Researcher: The target is a helix-turn-helix transcriptional regulator from Enterobacterales: MDKKYKIIRAREVMNLIGFRARSSFDYFYKDPENHFPAPVNITKSRYGWVSSEVDAWLAERLEARGRNNPGKDA

The starting nanobody, numbered sequentially along its chain, is: QVQLVESGGGLVQAGDSLTLSCAASGRTSIIRALGWFRQHPGKEREFVASIIVFSGNTYYADSVKGRFTISRDDVKNMVYLQMNSLKPEDTAVYYCAALGRAYGGDYPDLEFYWGQGTQVTVSS

The two are predicted to dock like this:
């Protein structure tokens, strides 16, 4: 199998998408309205996120915001 | 915050190639994704292409796949759109965009930034 992806942990995900507090991030990813990727278990007590799924979520966020809510303009 | 400035637009003929450039400045370390959108006359802006900073992965609208390539120069804080096999229907104002990390609030704190736009006109 030559498919390459990583499991990244909550702290790294938080840094990528802009959360400081773990409780805020936990609330965010568990809310189905945010459509954030579900975590995957590494062990029964340890989990993380598939990096390509977080990647795809970021790409979708860029696309959606550019279409509907452009944020800061130039 | 972040400023984005596009360049490289112009008038070309169908079948030609053109490279757009986007210079990012300011707090560029907060940028997580960069992309290009375009706006045809009288229509809403539409997604063209994106590149994710941490992975380098690229995404394309179906209408441009195989013809357009997005790339990024980390050192220069530049993002490029190579446009090949241009068609009259590619005529639009092209906008550079960025999704940047910000902290706080109940939202995921991702701020969106636009450039001023550069006109691409493809004559038949």
């Amino acid at each position: 199998m030559d498919k390459k992806y990583k499991i990244i942990r909550a702290r790294e995900v938080m840094n990528l998408i802009g959360f400081r507090a773990r409780s805020s991030f936990d609330y965010f990813y568990k809310d189905p309205e945010n459509h954030f990727p579900a975590p995957v278990n590494i062990t029964k007590s340890r989990y993380g996120w598939v990096s390509s799924e977080v990647d795809a979520w970021l790409a979708e966020r860029l696309e959606a915001r550019g279409r509907n809510n452009p944020g800061k303009d130039a | 915050q972040v400023q984005l400035v596009e360049s490289g637009g112009g008038l070309v003929q169908a079948g030609d190639s053109l490279t757009l450039s986007c210079a990012a400045s300011g707090r560029t370390s907060i940028i997580r994704a960069l992309g290009w959108f375009r706006q045809h006359p009288g229509k809403e802006r539409e997604f063209v292409a994106s590149i994710i900073v941490f992975s380098g992965n690229t995404y394309y609208a179906d209408s441009v796949k195989g013809r357009f390539t997005i790339s990024r120069d980390d050192v220069k804080n530049m993002v490029y759109l190579q446009m090949n096999s241009l068609k009259p229907e590619d005529t639009a104002v092209y906008y550079c965009a960025a999704l940047g990390r910000a902290y706080g609030g109940d939202y995921p704190d991702l701020e969106f930034y636009w450039g001023q736009g550069t006109q691409v006109t493809v004559s038949s």

All structures and binding effects here are computed, not measured.

The first trial combines L99I and Y107E in the binder's CDR3. Leu99 packs against target Arg61 and Leu62, while Tyr107 has no steady contact. Would the pair disrupt binding?

Modeller: Yes, predicted binding is weaker, and no reliable pose emerges. Isoleucine branches nearer the backbone and may fit the target helix poorly, though the glutamate could also be responsible.

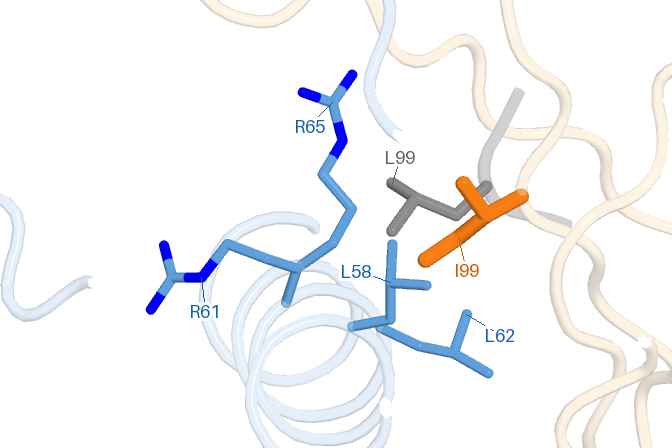
L99I is shown near target Arg61 and Leu62, with the old side chain gray, the new one orange and target residues blue. Only one of the repeated predictions is pictured each time, with dashes for its possible hydrogen bonds; a bond that most other predictions lack is treated as absent in the text.

Researcher: Next come L99W and R101K. Leu99 lies against that helix, and Arg101 hydrogen-bonds to target Asn15 and touches Gly18. Is this variant worse than the running best?

Modeller: Yes, it is predicted to be far worse, with no dependable pose. Tryptophan may be too bulky, and lysine offers fewer hydrogen-bonding options than arginine.

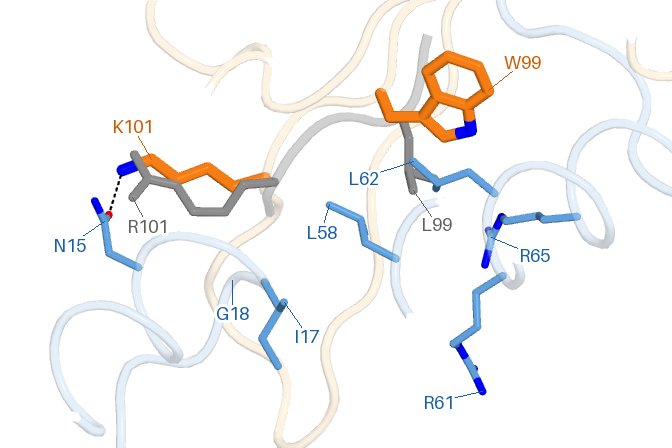
R101K and L99W are shown with target Asn15, Gly18, Arg61 and Leu62.

Researcher: In CDR2, Phe54 rests on target Leu16. Could F54L boost affinity?

Modeller: No, predicted binding stays about level, so Phe54 remains. Leucine touches Leu16 too, suggesting that this hydrophobic contact needs no aromatic ring.

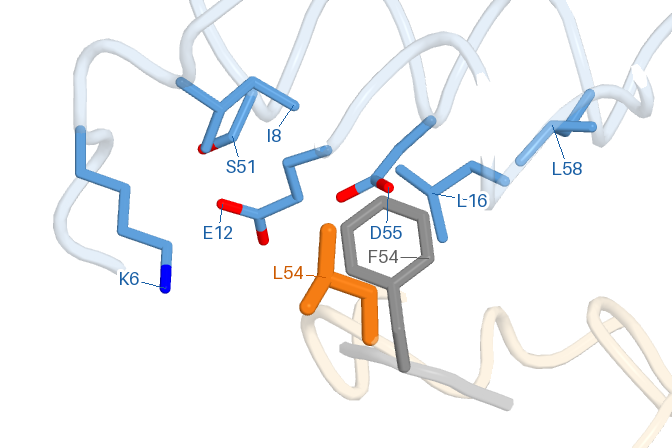
F54L is shown near target Leu16.

Researcher: Phe112 in CDR3 covers target Leu62, Arg65 and Gly66. Does F112V enhance binding?

Modeller: No, modelled binding is essentially unaltered, and the substitution is not kept. Valine loses Gly66 but holds Leu62 and Arg65, which apparently suffices.

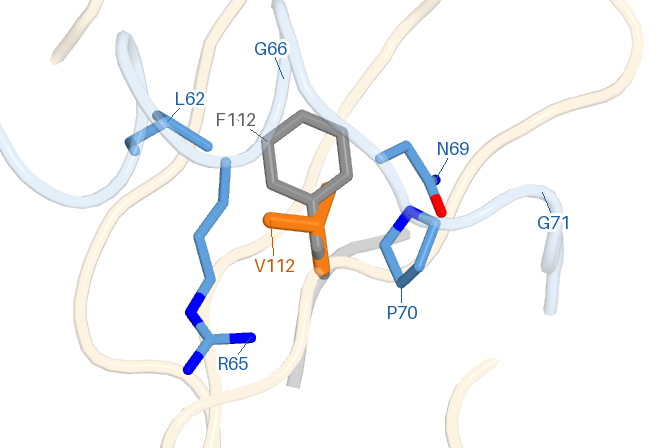
F112V is shown beside target Leu62, Arg65 and Gly66.

Researcher: Ala33 in CDR1 only grazes target Leu62, and Gly104 in CDR3 has no steady contact. Is the effect of A33V with G104W positive, negative or null?

Modeller: Positive in the prediction, and both enter the running best. Val33 packs against target Leu58 and Leu62, and Trp104 against Arg20. Valine plausibly fills a hydrophobic gap while the indole covers the arginine, but their contributions cannot be separated.

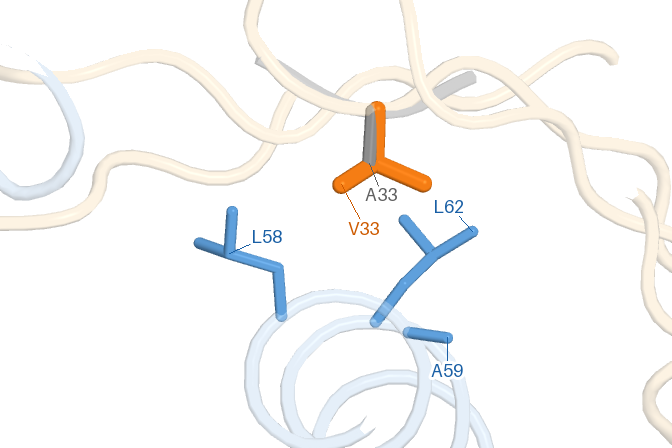
A33V is shown with target Leu58, Ala59 and Leu62.

Researcher: Would V33A with W104Y, replacing those contacts with the target's leucines and Arg20, disrupt binding?

Modeller: Yes, computed binding falls. Alanine reaches Leu58 but loses Leu62, and tyrosine finds no steady partner. Both seem too small to preserve the packing.

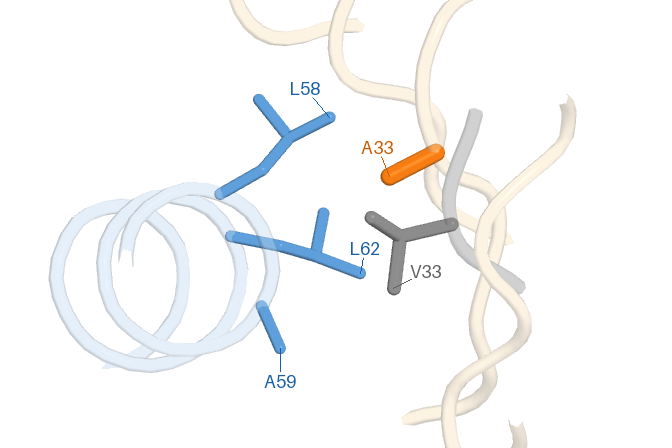
V33A is shown with target Leu58, Ala59 and Leu62.

Researcher: Now take P108V and F112Y. Pro108 sits against target Phe19 and Phe28, and Phe112 against Leu62, Arg65 and Gly66. Is this variant worse than the running best?

Modeller: Yes, it is predicted to be worse. Val108 adds target Ile17, and Tyr112 hydrogen-bonds to the Arg61 backbone while losing Gly66. These contacts don't explain the decline, though losing proline's rigidity might.

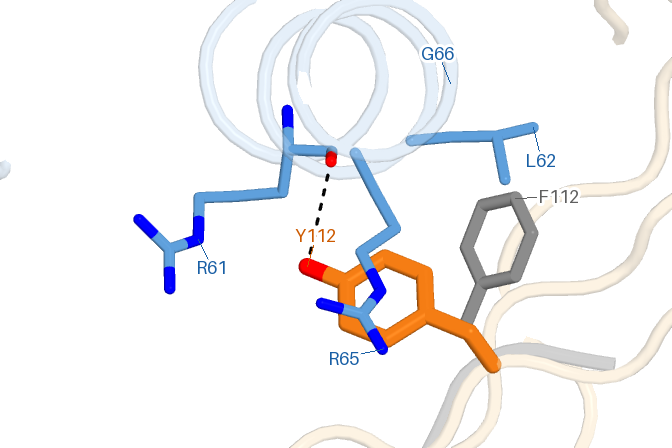
F112Y is shown with target Arg61, Leu62, Arg65 and Gly66.

Researcher: Could L99R alone, replacing the leucine against target Arg61 and Leu62, boost affinity?

Modeller: No, it likely reduces binding sharply, and the pose becomes uncertain. It would put positive charge near target Arg61 and Arg65. Every replacement so far comes with an uncertain pose, suggesting that both leucine's shape and its hydrophobicity matter.

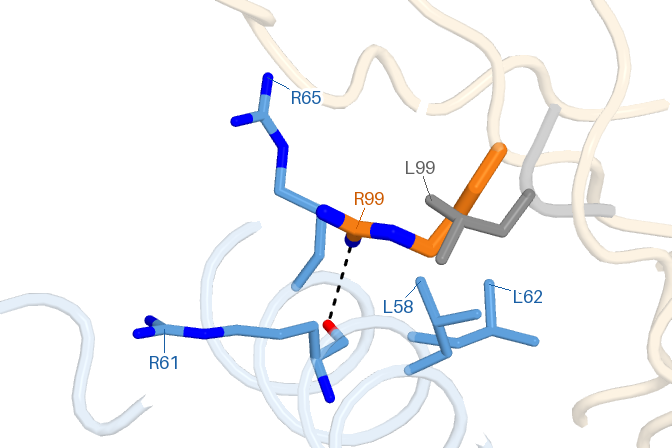
L99R is shown with target Leu58, Arg61, Leu62 and Arg65.

Researcher: Tyr59 in CDR2 lies on target Ala59, and Asp106 in CDR3 brushes Phe19, Ala21 and Ser24. Does Y59I with D106G enhance binding?

Modeller: No, it reduces predicted binding. Ile59 hardly reaches target Ala59, and Gly106 makes only glancing contacts. The broad ring may cover the helix better, or losing the aspartate may be costly.

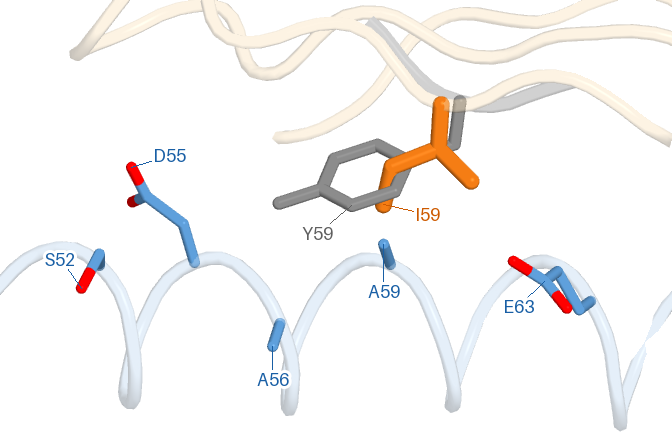
Y59I is shown near target Ala56 and Ala59.

Researcher: In CDR1, Val33 contacts target Leu58 and Leu62, and Gly35 just reaches Leu62. Is the effect of V33I with G35N positive, negative or null?

Modeller: Strongly negative in the model, with no trustworthy pose. Both substitutions add bulk near Leu62, so crowding is plausible, and asparagine also brings polarity to a hydrophobic patch.

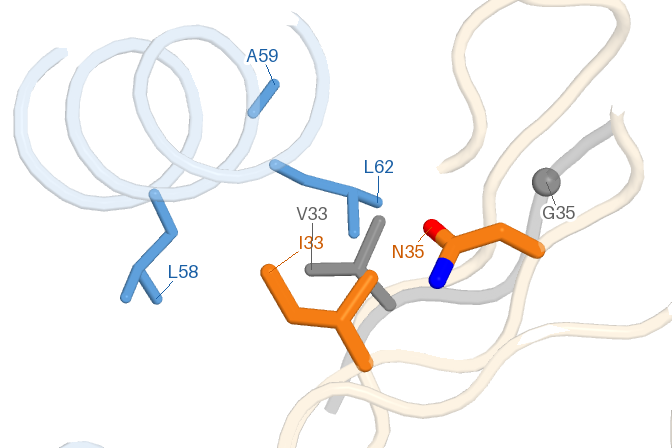
V33I and G35N are shown with target Leu58, Ala59 and Leu62.

Researcher: Tyr107 only skims target Gly18 and Phe19. Would Y107V disrupt binding?

Modeller: No, predicted binding looks undisturbed, and the running best stands. Valine skims the same residues, so the ring probably contributes little.

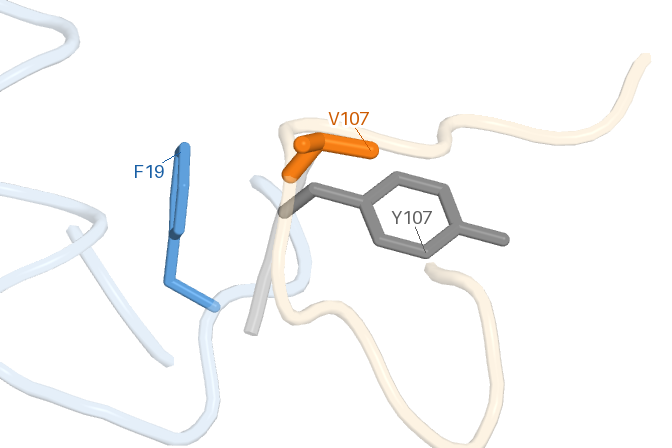
Y107V is shown near target Phe19.

Researcher: Ile52 in CDR2 packs against target Asp55 and Ala59. Is the I52W variant worse than the running best?

Modeller: Yes, far worse by prediction, and it has no settled pose. Isoleucine already lies against the helix, probably leaving no room for an indole.

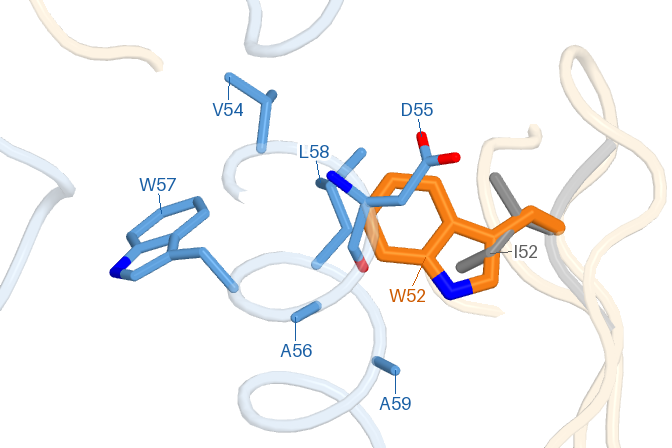
I52W is laid onto the earlier design's pose, beside target Asp55, Leu58 and Ala59.

Researcher: Ser50 in CDR2 lightly touches target Ala59 and Leu62, while Phe112 covers Leu62, Arg65 and Gly66. Could S50F with F112L boost affinity?

Modeller: No, it likely reduces binding greatly, and no convincing pose appears. Since position 112 tolerates valine, crowding by Phe50 is the likelier cause, although it is not isolated.

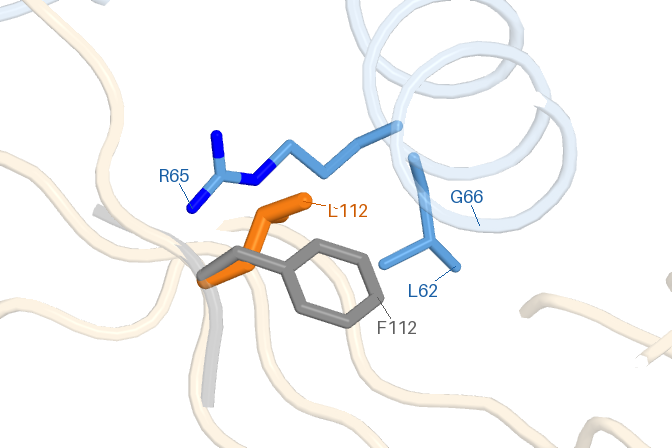
F112L is laid onto the earlier design's pose, beside target Leu62, Arg65 and Gly66.

Researcher: Ser55 in CDR2 hydrogen-bonds to target Asp55, and Asp109 in CDR3 has no steady partner. Does S55T with D109E enhance binding?

Modeller: No, modelled binding is reduced. Threonine keeps the hydrogen bond and adds packing against Asp55, while Glu109 remains unengaged. The contacts leave this loss unexplained.

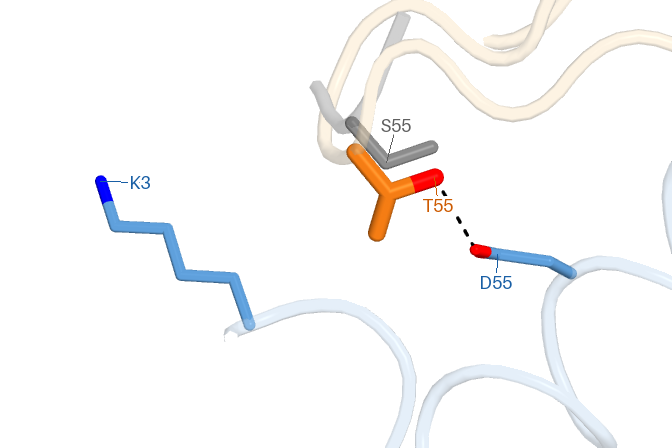
S55T is shown with target Lys3 and Asp55.

Researcher: Tyr59 rests on target Ala59, and Leu110 in CDR3 on Ile17 and Trp57. Is the effect of Y59D with L110A positive, negative or null?

Modeller: Predicted to be strongly negative, with the pose in doubt. Alanine would strip away hydrophobic packing, while aspartate would bring negative charge near target Asp55 and Glu63. Either could do the damage.

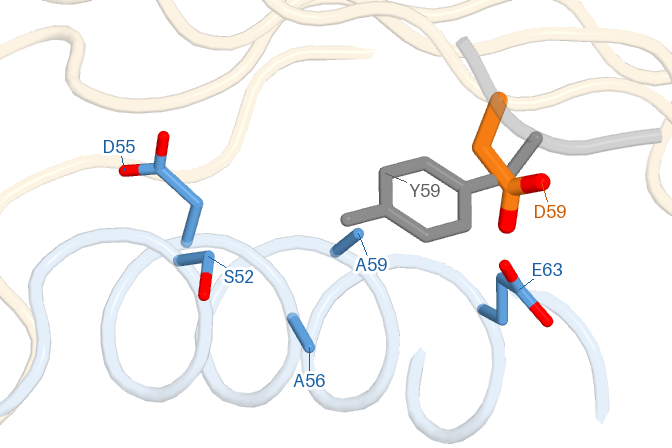
Y59D is shown with target Asp55, Ala59 and Glu63.

Researcher: Tyr107 skims target Gly18 and Phe19, and Asp109 lacks a steady contact. Would Y107D with D109G disrupt binding?

Modeller: No, it greatly enhances predicted binding, and both join the running best. Asp107 packs against target Phe19, and Gly109 forms backbone-to-backbone hydrogen bonds with Ile17 and Gly18. Glycine may let CDR3 bend close enough to pair with the target's main chain, though the gain belongs to the two substitutions together.

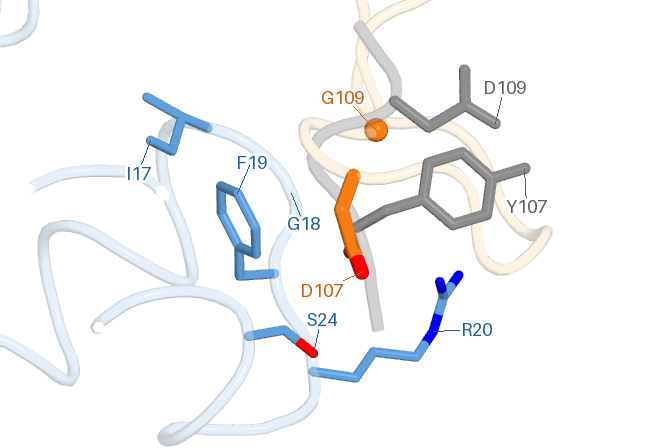
Y107D and D109G are shown with target Ile17, Gly18, Phe19 and Arg20.

Researcher: Phe112 still covers target Leu62, Arg65 and Gly66. In this new background, is the F112V variant worse than the running best?

Modeller: No, it is predicted to be better and is carried forward. Valine again keeps Leu62 and Arg65. Elsewhere, binder Leu99 gains target Leu58, Arg101 gains Ile17 and Trp104 gains Gly18, while some contacts go, including Arg101's hydrogen bond to Asn15. The smaller side chain may help the altered loop settle, which would explain why it was neutral earlier.

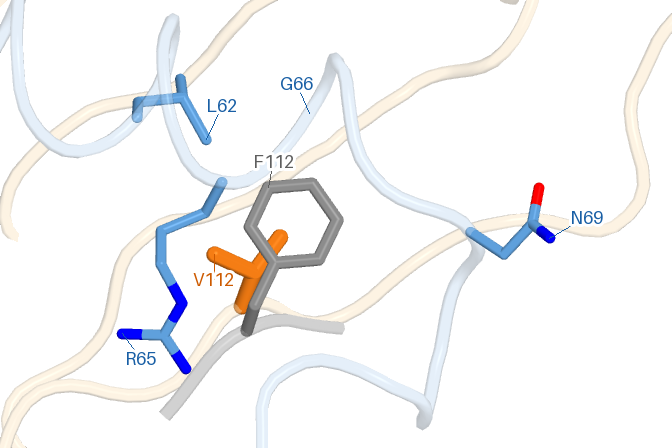
F112V is shown with target Leu62, Arg65, Gly66 and Asn69.

Researcher: Gly105 in CDR3 now pairs its backbone with those of target Gly18 and Arg20. Could G105L boost affinity?

Modeller: No, it likely reduces binding. Leucine has no steady contact, and neighboring Trp104 loses its packing on target Gly18 and Arg20. This close approach probably needs glycine's small size or backbone freedom.

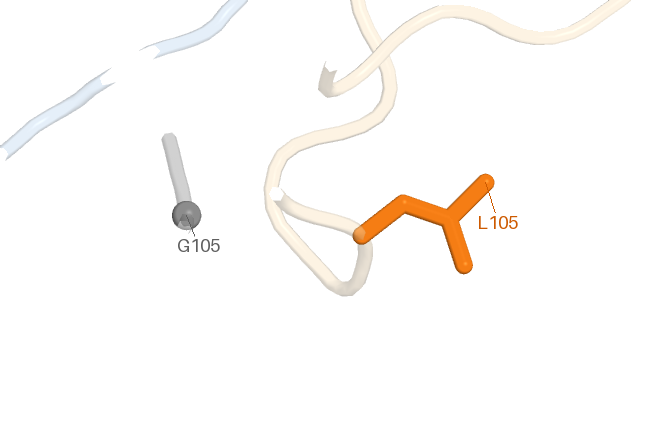
G105L is shown with the old binder laid onto the new pose and no target residue close enough to draw.

Researcher: Ser50 grazes target Ala59 and Leu62, while Asp106 now forms a salt bridge with Arg20 and a hydrogen bond to Ser24. Does S50M with D106N enhance binding?

Modeller: No, computed binding drops steeply. Met50 packs against target Ala59, Leu62 and Glu63, but Asn106 has no steady contact, and Trp104 loses Arg20. Removing the charge is a plausible cause, though both larger residues tried at position 50 also accompany large losses.

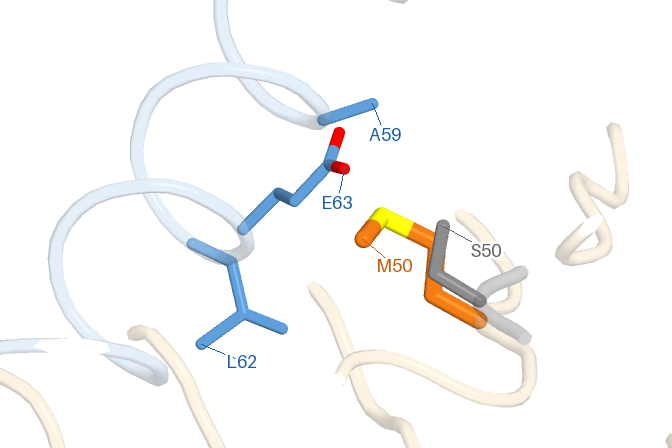
S50M is shown with target Ala59, Leu62 and Glu63.

Researcher: Which design is best overall, and what does this target want?

Modeller: The best carries A33V, G104W, Y107D, D109G and F112V, and is predicted to bind far better than the start: QVQLVESGGGLVQAGDSLTLSCAASGRTSIIRVLGWFRQHPGKEREFVASIIVFSGNTYYADSVKGRFTISRDDVKNMVYLQMNSLKPEDTAVYYCAALGRAYWGDDPGLEVYWGQGTQVTVSS

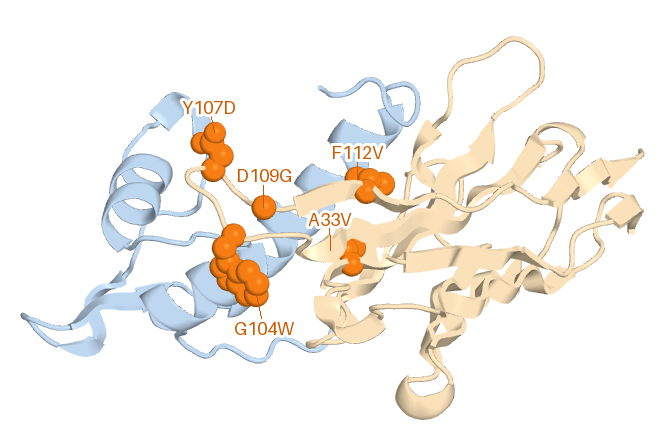
The final complex shows the target in pale blue, the binder in pale orange and the side chains that differ from the start as orange spheres.

Modeller: The predictions favor closely fitted hydrophobic side chains along the target helix bearing Leu58, Ala59 and Leu62: binder Val33, Ile52, Leu99 and Val112, with Tyr59 and framework Phe37 alongside. Binder Ser55 and Asn57 supply hydrogen bonds to target Asp55, and Arg32 to the backbone of Asn15 and Leu16. Binder position 54 accepts phenylalanine or leucine.

Around target Ile17 to Arg20, they favor a CDR3 that pairs backbone to backbone through Gly105 and Gly109. Binder Trp104 covers target Arg20 and Asp106 meets its charge, while Pro108 and Leu110 pack into the hydrophobic patch formed by target Ile17, Phe19, Phe28 and Trp57.

They argue against positive charge at binder position 99, tryptophan at 52 and a bulky side chain at 105. Less certainly, because the evidence comes from paired substitutions, they disfavor enlarging positions 35 and 50, shrinking Leu110 or neutralizing Asp106.